# Side-chain swaps in a minibinder against a MarR family regulator

The target is a DNA-binding transcriptional regulator of the MarR family.

Target sequence: MSSTNTYEVAASLRSTVTRLIRQLRKQNISSDFSNAELLTMGLLDQHGKLLPSELAEMERISAQAISQIVNRLAEAGCVDRVADETDRRKLVISLTETGTQHLIETRRIKEEWLVKAMDHLFSPEELVLIEAFLPLLQRLAEYNG

Starting binder sequence: PPHFDIPDPFVRQVAREYYDMLRRAKAQGASEEALEDIRNFFSNYLFDDEWERVARQVEEAAQ

Co-folded model of the target and the binder:
Amino acid sequence: MSSTNTYEVAASLRSTVTRLIRQLRKQNISSDFSNAELLTMGLLDQHGKLLPSELAEMERISAQAISQIVNRLAEAGCVDRVADETDRRKLVISLTETGTQHLIETRRIKEEWLVKAMDHLFSPEELVLIEAFLPLLQRLAEYNG
Amino acid sequence: PPHFDIPDPFVRQVAREYYDMLRRAKAQGASEEALEDIRNFFSNYLFDDEWERVARQVEEAAQ
Repeated sequence: MSSTNTYEVAASLRSTVTRLIRQLRKQNISSDFSNAELLTMGLLDQHGKLLPSELAEMERISAQAISQIVNRLAEAGCVDRVADETDRRKLVISLTETGTQHLIETRRIKEEWLVKAMDHLFSPEELVLIEAFLPLLQRLAEYNG
Repeated sequence: PPHFDIPDPFVRQVAREYYDMLRRAKAQGASEEALEDIRNFFSNYLFDDEWERVARQVEEAAQ
């Protein structure tokens, strides 16, 4: 594989992944939750309980902006503020059962769109290729160069 | 919320979200760094040409 071929593949991969992510985000356009709220819920699901300062660092926005997001999620019953086990004066943010259910539904909607699209577009042989491709994509997603 | 001249419904929703967060941050006296963080946060949802259109309209409306 030449360096020119690799560059062209990389450019195409970046463009294609970016467009696919946009299609998935569009599936939630009628959601009751903003993009920022969905991101915060996703981080809480992935990492468990997080301090507001940790959310701010991960999302790269101010603590004040995180407070706005967390307040709206709390008003919707999607998160709780819980005393931190090591410092009871600090409140960690965690998903409620309701918040977890909303996040699961959001993911289900995106996955159903993917299933429908793949069933429409791909032959059985192409589905095998997609399955073989996924581990390669995961290795790229985990690369820390 | 202001009307944004943005045809694509997804891009328009991002514009509304950016406007709301930016306006509240400015009202609370947020630093220039905090405003830039908000800007960068929302730019990541859009393609470059979409972002230019959103940023222009939203930042003008939030002055």

All structures and effects of sequence changes described here are computed predictions, not measurements.

## Step 1: R to L at position 24, Q to T at 28, N to Y at 44

In binder helix 1, R24 lies against target Q68, near the like-charged R72, and binder Q28 hydrogen-bonds to target Q64. In helix 2, N44 grazes target R25. These swaps may render the binder far less potent than the starting design, which remains the incumbent. The variant cannot be placed reliably, possibly because shorter side chains fail to reach the target's glutamines.

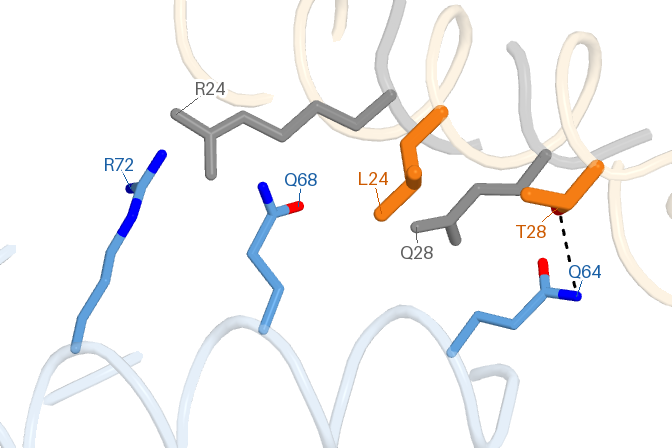
R to L at position 24 and Q to T at 28, with old side chains gray, new ones orange, and target Q64, Q68 and R72 blue. Here and below, any dashes link polar atoms that lie close in one sampled model; only those that persist from model to model count as bonds in the text.

## Step 2: E to N at position 17, D to Y at 37, F to H at 41

Binder E17, in helix 1, hydrogen-bonds to the backbone and side chain of target N35. In helix 2, D37 skims target R60 and I61, while F41 covers target A36, L39 and I61. Compared with the incumbent, the swaps produce much looser predicted binding. No dependable complex emerges. Losing the carboxylate and putting a polar ring on a hydrophobic patch are both plausible causes.

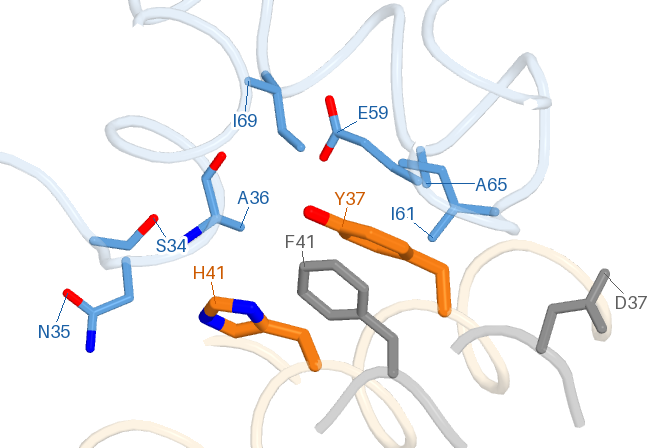
F to H at position 41 and D to Y at 37, with target A36, E59 and I61.

## Step 3: D to I at position 8, A to I at 34, F to G at 47

Binder loop residue F47 rests on target T18 and R22. Binder D8 has no steady partner, and A34 brushes target S62. The variant's predicted affinity trails the incumbent's by a wide margin. Its placement is uncertain, perhaps because glycine removes the ring and loosens the loop.

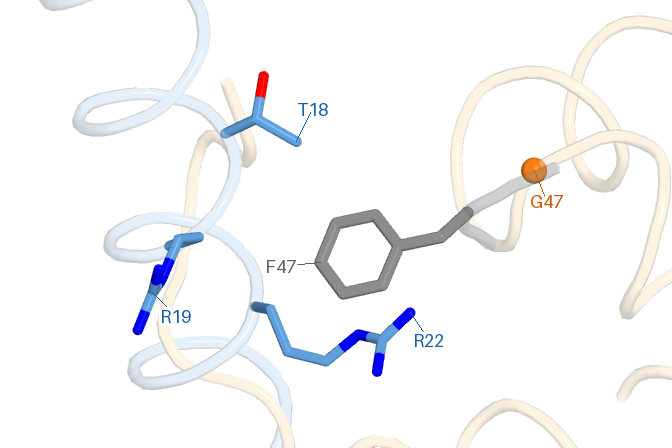
F to G at position 47, overlaid on the earlier pose, with target T18, R19 and R22.

## Step 4: Y to F at position 45

Binder Y45, in helix 2, sits against target R25 and N35, and its backbone hydrogen-bonds to target R22. This swap may render the binder far more potent than the incumbent, and it is carried forward. F45 keeps the same contacts, so they do not explain the gain. Only a hydroxyl is removed, which suggests that burying a polar group here is costly.

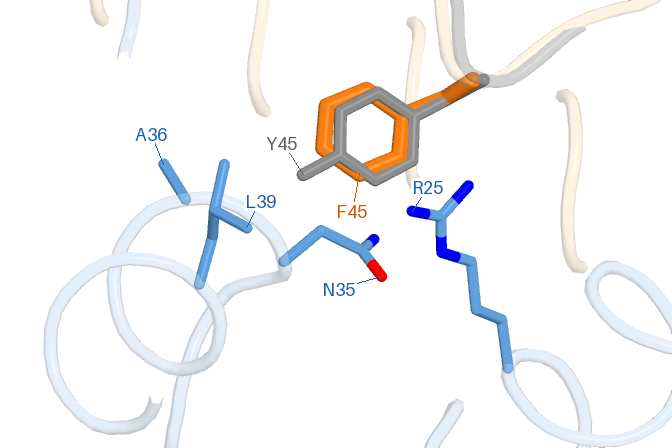
Y to F at position 45, among target R25, N35, A36 and L39.

## Step 5: E to T at position 17, R to D at 24, A to S at 30

Binder E17 engages target S34 and N35, binder R24 meets target Q68, and the binder's loop residue A30 grazes target Q64. The swaps produce much looser modelled binding than the incumbent's. The binder finds no reliable position. Threonine is probably too short to reproduce glutamate's hydrogen bonds, although the charge reversal at 24 may contribute.

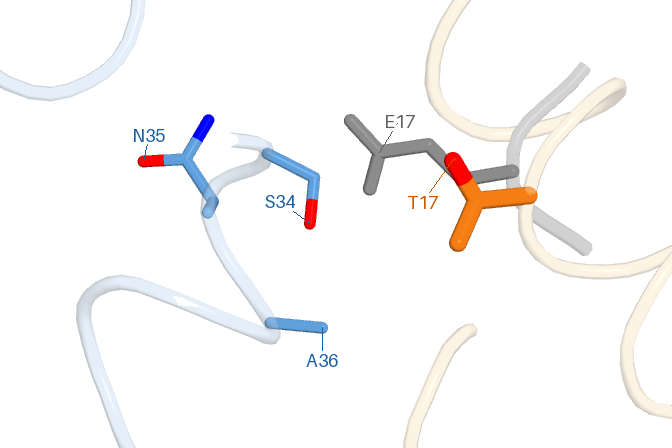
E to T at position 17, beside target S34, N35 and A36.

## Step 6: P to Q at position 1, E to F at 17, Q to E at 28

Binder P1 makes no lasting contact, whereas E17 and Q28 hydrogen-bond to target N35 and Q64, respectively. The computed affinity conferred by these swaps falls far below the incumbent's. The docking is unresolved. Phenylalanine is the likeliest culprit, since its ring cannot replace the hydrogen bonds to target N35.

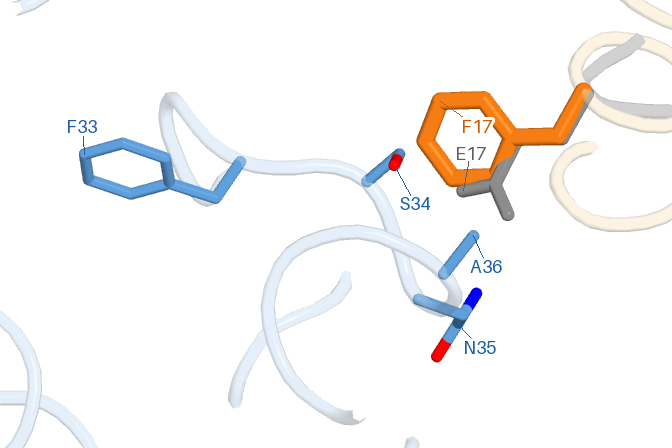
E to F at position 17, overlaid on the earlier pose, with target F33, S34 and N35.

## Step 7: F to Y at position 10, R to G at 16, L to F at 46

Binder F10, in helix 1, lies across target R22, R25 and K26. Binder R16 has no steady partner, and loop residue L46 skims target R22. The swaps may make the binder more potent than the incumbent, and all are kept.

Y10 and F46 retain their predecessors' contacts, and G16 stays off the interface. Elsewhere, binder D8 gains a salt bridge to target K26, and binder Q13 a hydrogen bond to the backbone of target I29. These links may underlie the gain, and shedding an arginine may suit this basic surface, but no single swap can be credited.

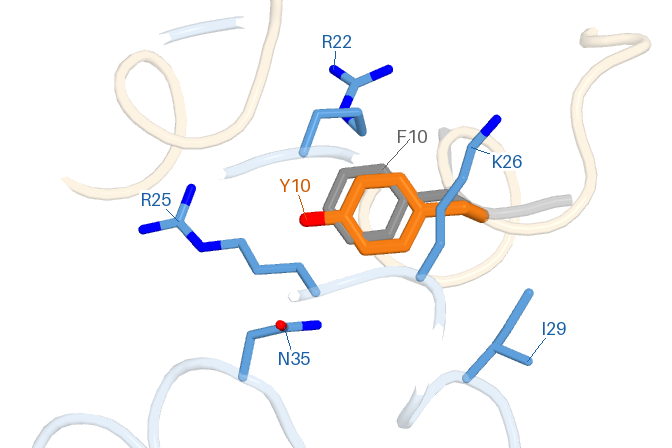
F to Y at position 10, with target R22, R25, K26 and I29.

## Step 8: Q to E at position 28, A to E at 34, F to L at 46

Binder Q28 hydrogen-bonds to target Q64, while binder A34 and F46 lightly contact target S62 and R22, respectively. The swaps produce roughly equivalent predicted binding, so the incumbent stays. E28 preserves the hydrogen bond, E34 settles against target S62, and binder Y10 reaches target I29. However, binder D8 and Q13 lose their links to the target, so gains and losses may cancel.

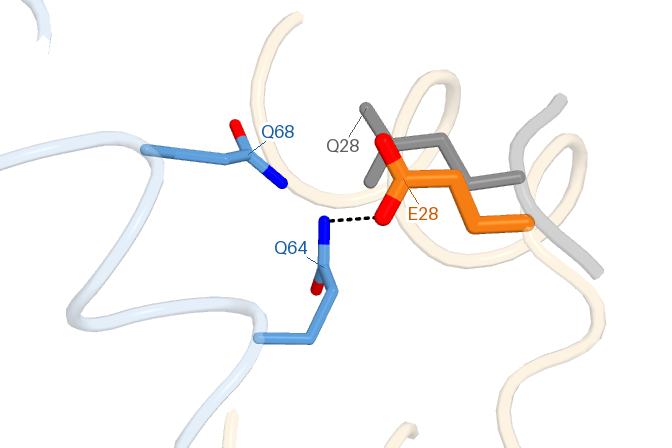
Q to E at position 28, beside target Q64 and Q68.

## Step 9: V to S at position 11, A to H at 25, F to Y at 45

In binder helix 1, V11 grazes target R22, and A25 grazes target Q64 and Q68. Binder F45 rests against target R25 and N35. The expected affinity trails that of the incumbent. New contacts nevertheless form, including hydrogen bonds from S11 to target R22 and from H25 to target S62 and the A65 backbone. Given step 4, the restored hydroxyl at 45 probably outweighs them.

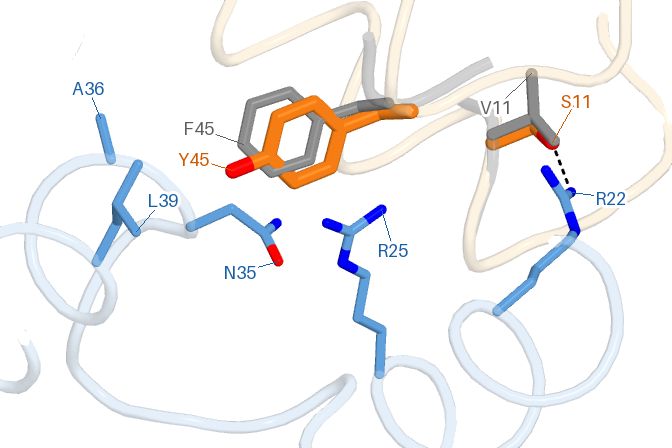
F to Y at position 45 and V to S at 11, with target R22, R25 and N35.

## Step 10: Q to E at position 28, E to Q at 33, N to Q at 44

Binder Q28 hydrogen-bonds to target Q64. In helix 2, E33 has no stable partner and N44 brushes target R25. These swaps may render the binder more potent, and the variant becomes the incumbent. E28 keeps the hydrogen bond, Q33 stays free, and Q44 lightly meets target R25 and L39. The contacts change too little to explain the improvement, and E28 also appears in variants that bring no gain.

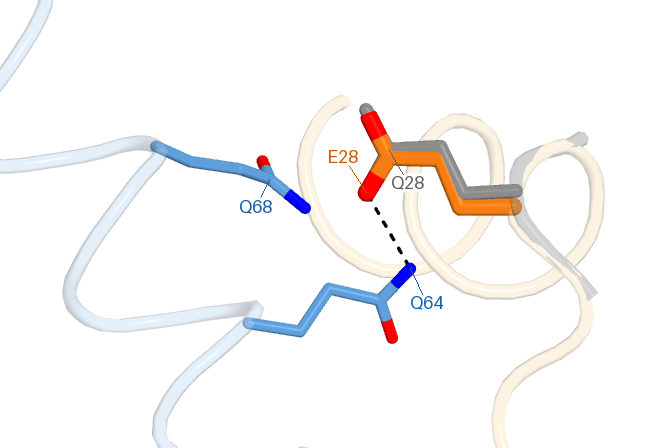
Q to E at position 28, with target Q64 and Q68.

## Step 11: E to Y at position 17, D to R at 20, M to Y at 21

Along binder helix 1, E17 hydrogen-bonds to target N35, D20 skims target Q68, and M21 leans on target I69. Compared with the incumbent, the swaps produce much looser computed binding. No trustworthy arrangement results. Bulky rings a turn apart may crowd the interface while sacrificing glutamate's hydrogen bonds.

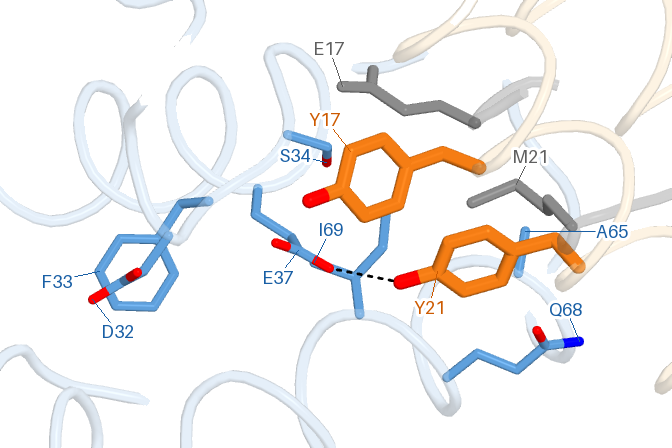
E to Y at position 17 and M to Y at 21, with target S34, Q68 and I69.

## Step 12: D to G at position 20, F to W at 41, Q to A at 44

Binder F41 covers target A36, L39 and I61. Binder D20 grazes target Q68, and binder Q44 grazes target R25 and L39. The variant's predicted affinity lags far behind the incumbent's. W41 covers the same patch, A44 loses contact, and binder I38 meets target I61, which hardly explains the drop. Tryptophan may fit poorly, or glycine may destabilize helix 1.

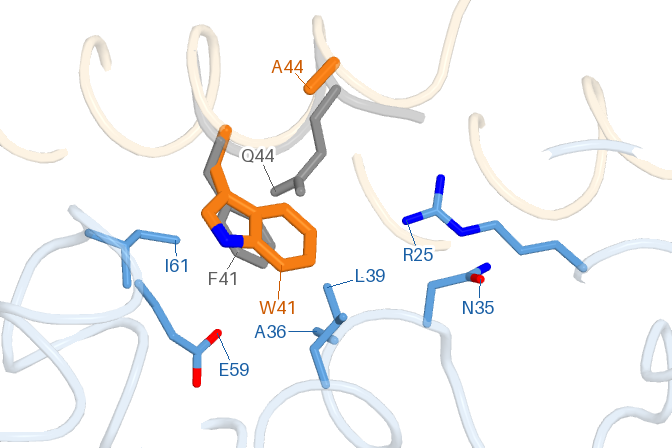
F to W at position 41 and Q to A at 44, with target R25, A36, L39 and I61.

## Step 13: Q to E at position 13, V to Q at 14, Q to K at 44

Binder Q13 hydrogen-bonds to the backbone of target I29. Binder V14 brushes target N35, and binder Q44 brushes target R25 and L39. The swaps may leave the binder far less potent than the incumbent. E13, whose carboxylate cannot donate a hydrogen bond, loses the backbone link. Binder Q14 and Y10 now bond to target N35 while binder E17 no longer does, apparently a poor exchange.

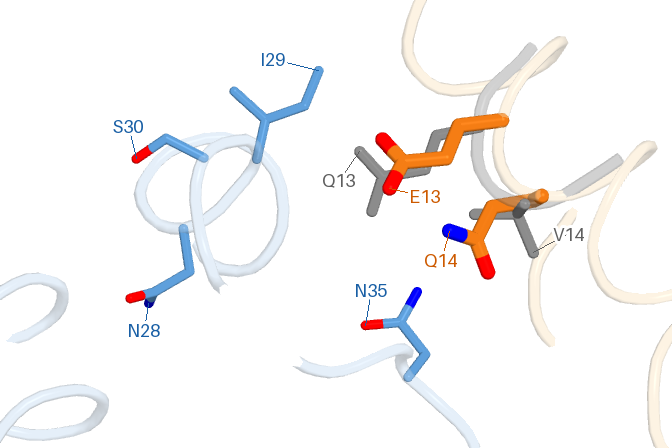
Q to E at position 13 and V to Q at 14, with target I29 and N35.

## Step 14: V to F at position 14, F to L at 45, F to W at 47

Binder V14 skims target N35. Binder F45 sits against target R25, N35 and L39, and binder F47 against target T18, R19 and R22. The swaps produce much looser modelled binding than the incumbent's. The complex is poorly defined although the new residues are all hydrophobic, suggesting that size and shape also matter.

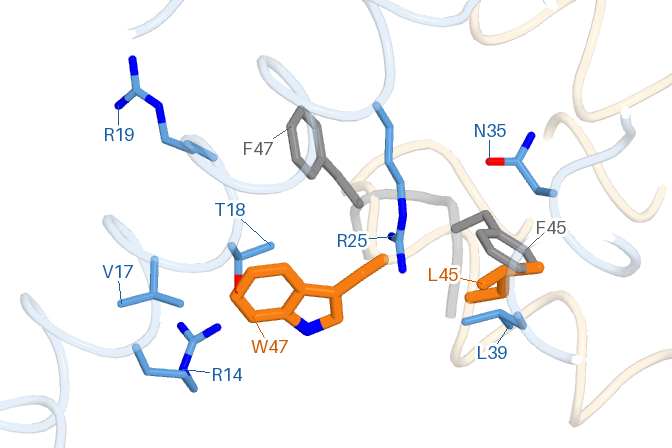
F to L at position 45 and F to W at 47, overlaid on the earlier pose, with target T18, R19, R25 and L39.

## Step 15: Y to T at position 10, E to N at 28, F to Q at 45

Binder Y10 and F45 both lean on target R25 and its surroundings, and binder E28 hydrogen-bonds to target Q64. The expected affinity falls far short of the incumbent's. The binder has no dependable placement, plausibly because neither polar replacement for the rings offers a broad face to the target's long basic side chains.

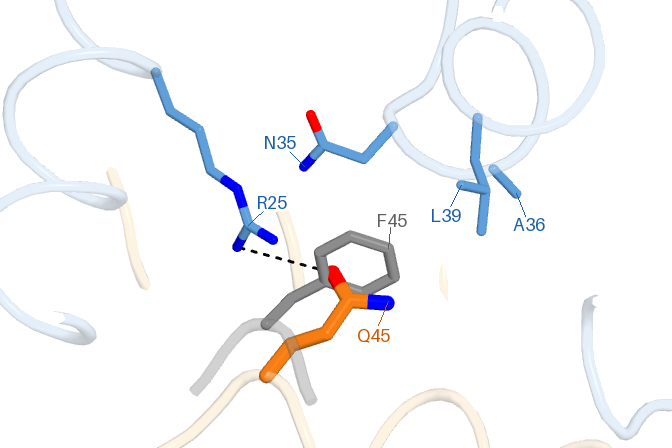
F to Q at position 45, among target R25, N35 and L39.

## Step 16: Y to W at position 10, F to I at 41, F to I at 45

Binder Y10 spans target R22, R25 and K26, while binder F41 and F45 share target L39. These swaps may render the binder far less potent than the incumbent. Its orientation is uncertain. Branched isoleucines may underfill the space the rings occupy, and tryptophan may be too large at 10.

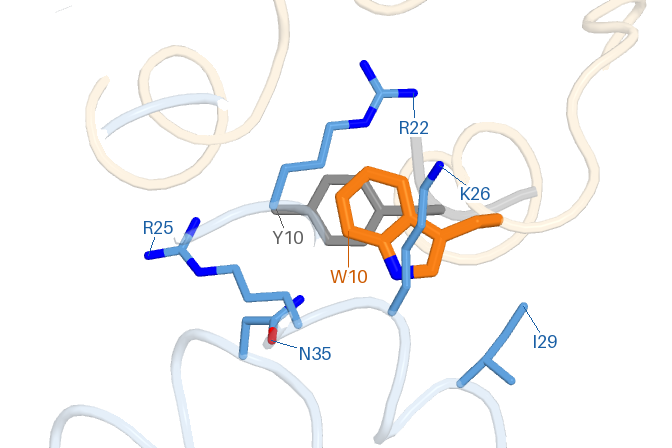
Y to W at position 10, beside target R22, R25 and K26.

## Step 17: E to Y at position 17, F to L at 46, F to D at 47

Binder E17 hydrogen-bonds to target N35. In the binder loop, F46 grazes target R22, and F47 covers target T18, R19 and R22. The swaps produce much looser predicted binding than the incumbent's.

Y17 bonds to target E37 instead of N35, and D47 only brushes target R22. That arginine gains a bond to the L46 backbone but loses its contacts with binder Y10, F45 and E50. These losses probably outweigh additions such as a salt bridge from binder D20 to target R72.

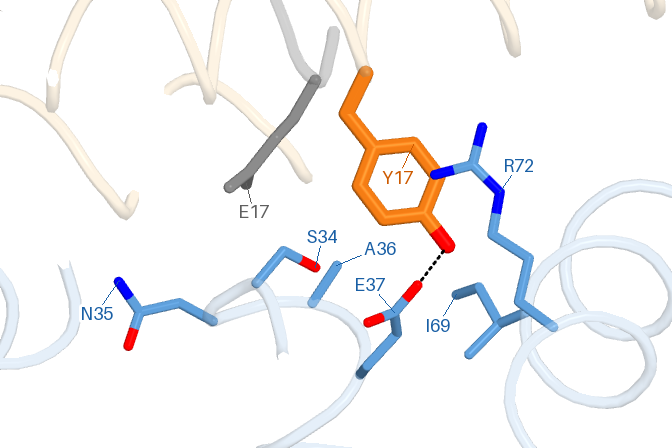
E to Y at position 17, with target S34, N35, E37 and R72.

## Step 18: Y to F at position 10, F to L at 45, F to N at 46

Binder Y10 lies across target R22, R25 and K26, binder F45 meets target R25, N35 and L39, and binder F46 skims target R22. The computed affinity trails the incumbent's by a large margin, and no reliable complex forms. Since earlier incumbents tolerate F10, the swaps at 45 and 46 are the likelier causes.

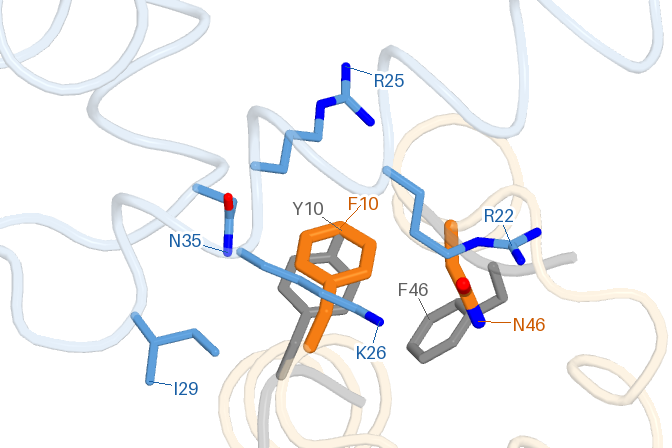
Y to F at position 10 and F to N at 46, with target R22, R25 and K26.

## The best design and what the predictions favor

The best design is the incumbent from step 10, which carries the swaps of steps 4, 7 and 10 and is predicted to bind far more tightly than the start.

Final binder sequence: PPHFDIPDPYVRQVAGEYYDMLRRAKAEGASEQALEDIRNFFSQFFFDDEWERVARQVEEAAQ

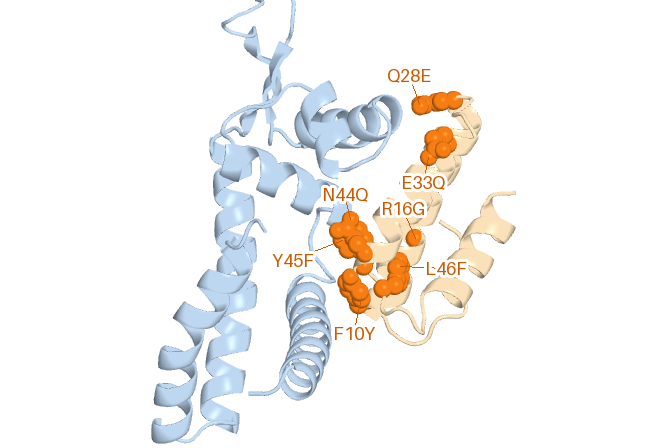
The final complex, with the target pale blue, the binder pale orange, and side chains that differ from the start as orange spheres.

The predictions favor an aromatic core on the binder: F41 on the hydrophobic patch of target A36, L39 and I61; F45 against target R25, N35 and L39; F47 over target T18, R19 and R22; and tyrosine or phenylalanine at 10 across target R22, R25 and K26. Only the preference for phenylalanine over tyrosine at 45 rests on an isolated swap.

Around this core, they favor matched polar groups. Binder E17 hydrogen-bonds to target N35, binder Q13 to the backbone of target I29, and glutamate or glutamine at 28 to target Q64. The binder's acidic D8 and E50 pair with target K26 and R22, while binder M21, R24 and I38 rest on target I69, Q68 and A65, respectively.

The predictions disfavor a hydroxyl at 45 and, judging from combined swaps, replacing E17, disturbing its hydrogen bonds, or exchanging the phenylalanines at 41, 45 and 47 for smaller, larger or polar residues.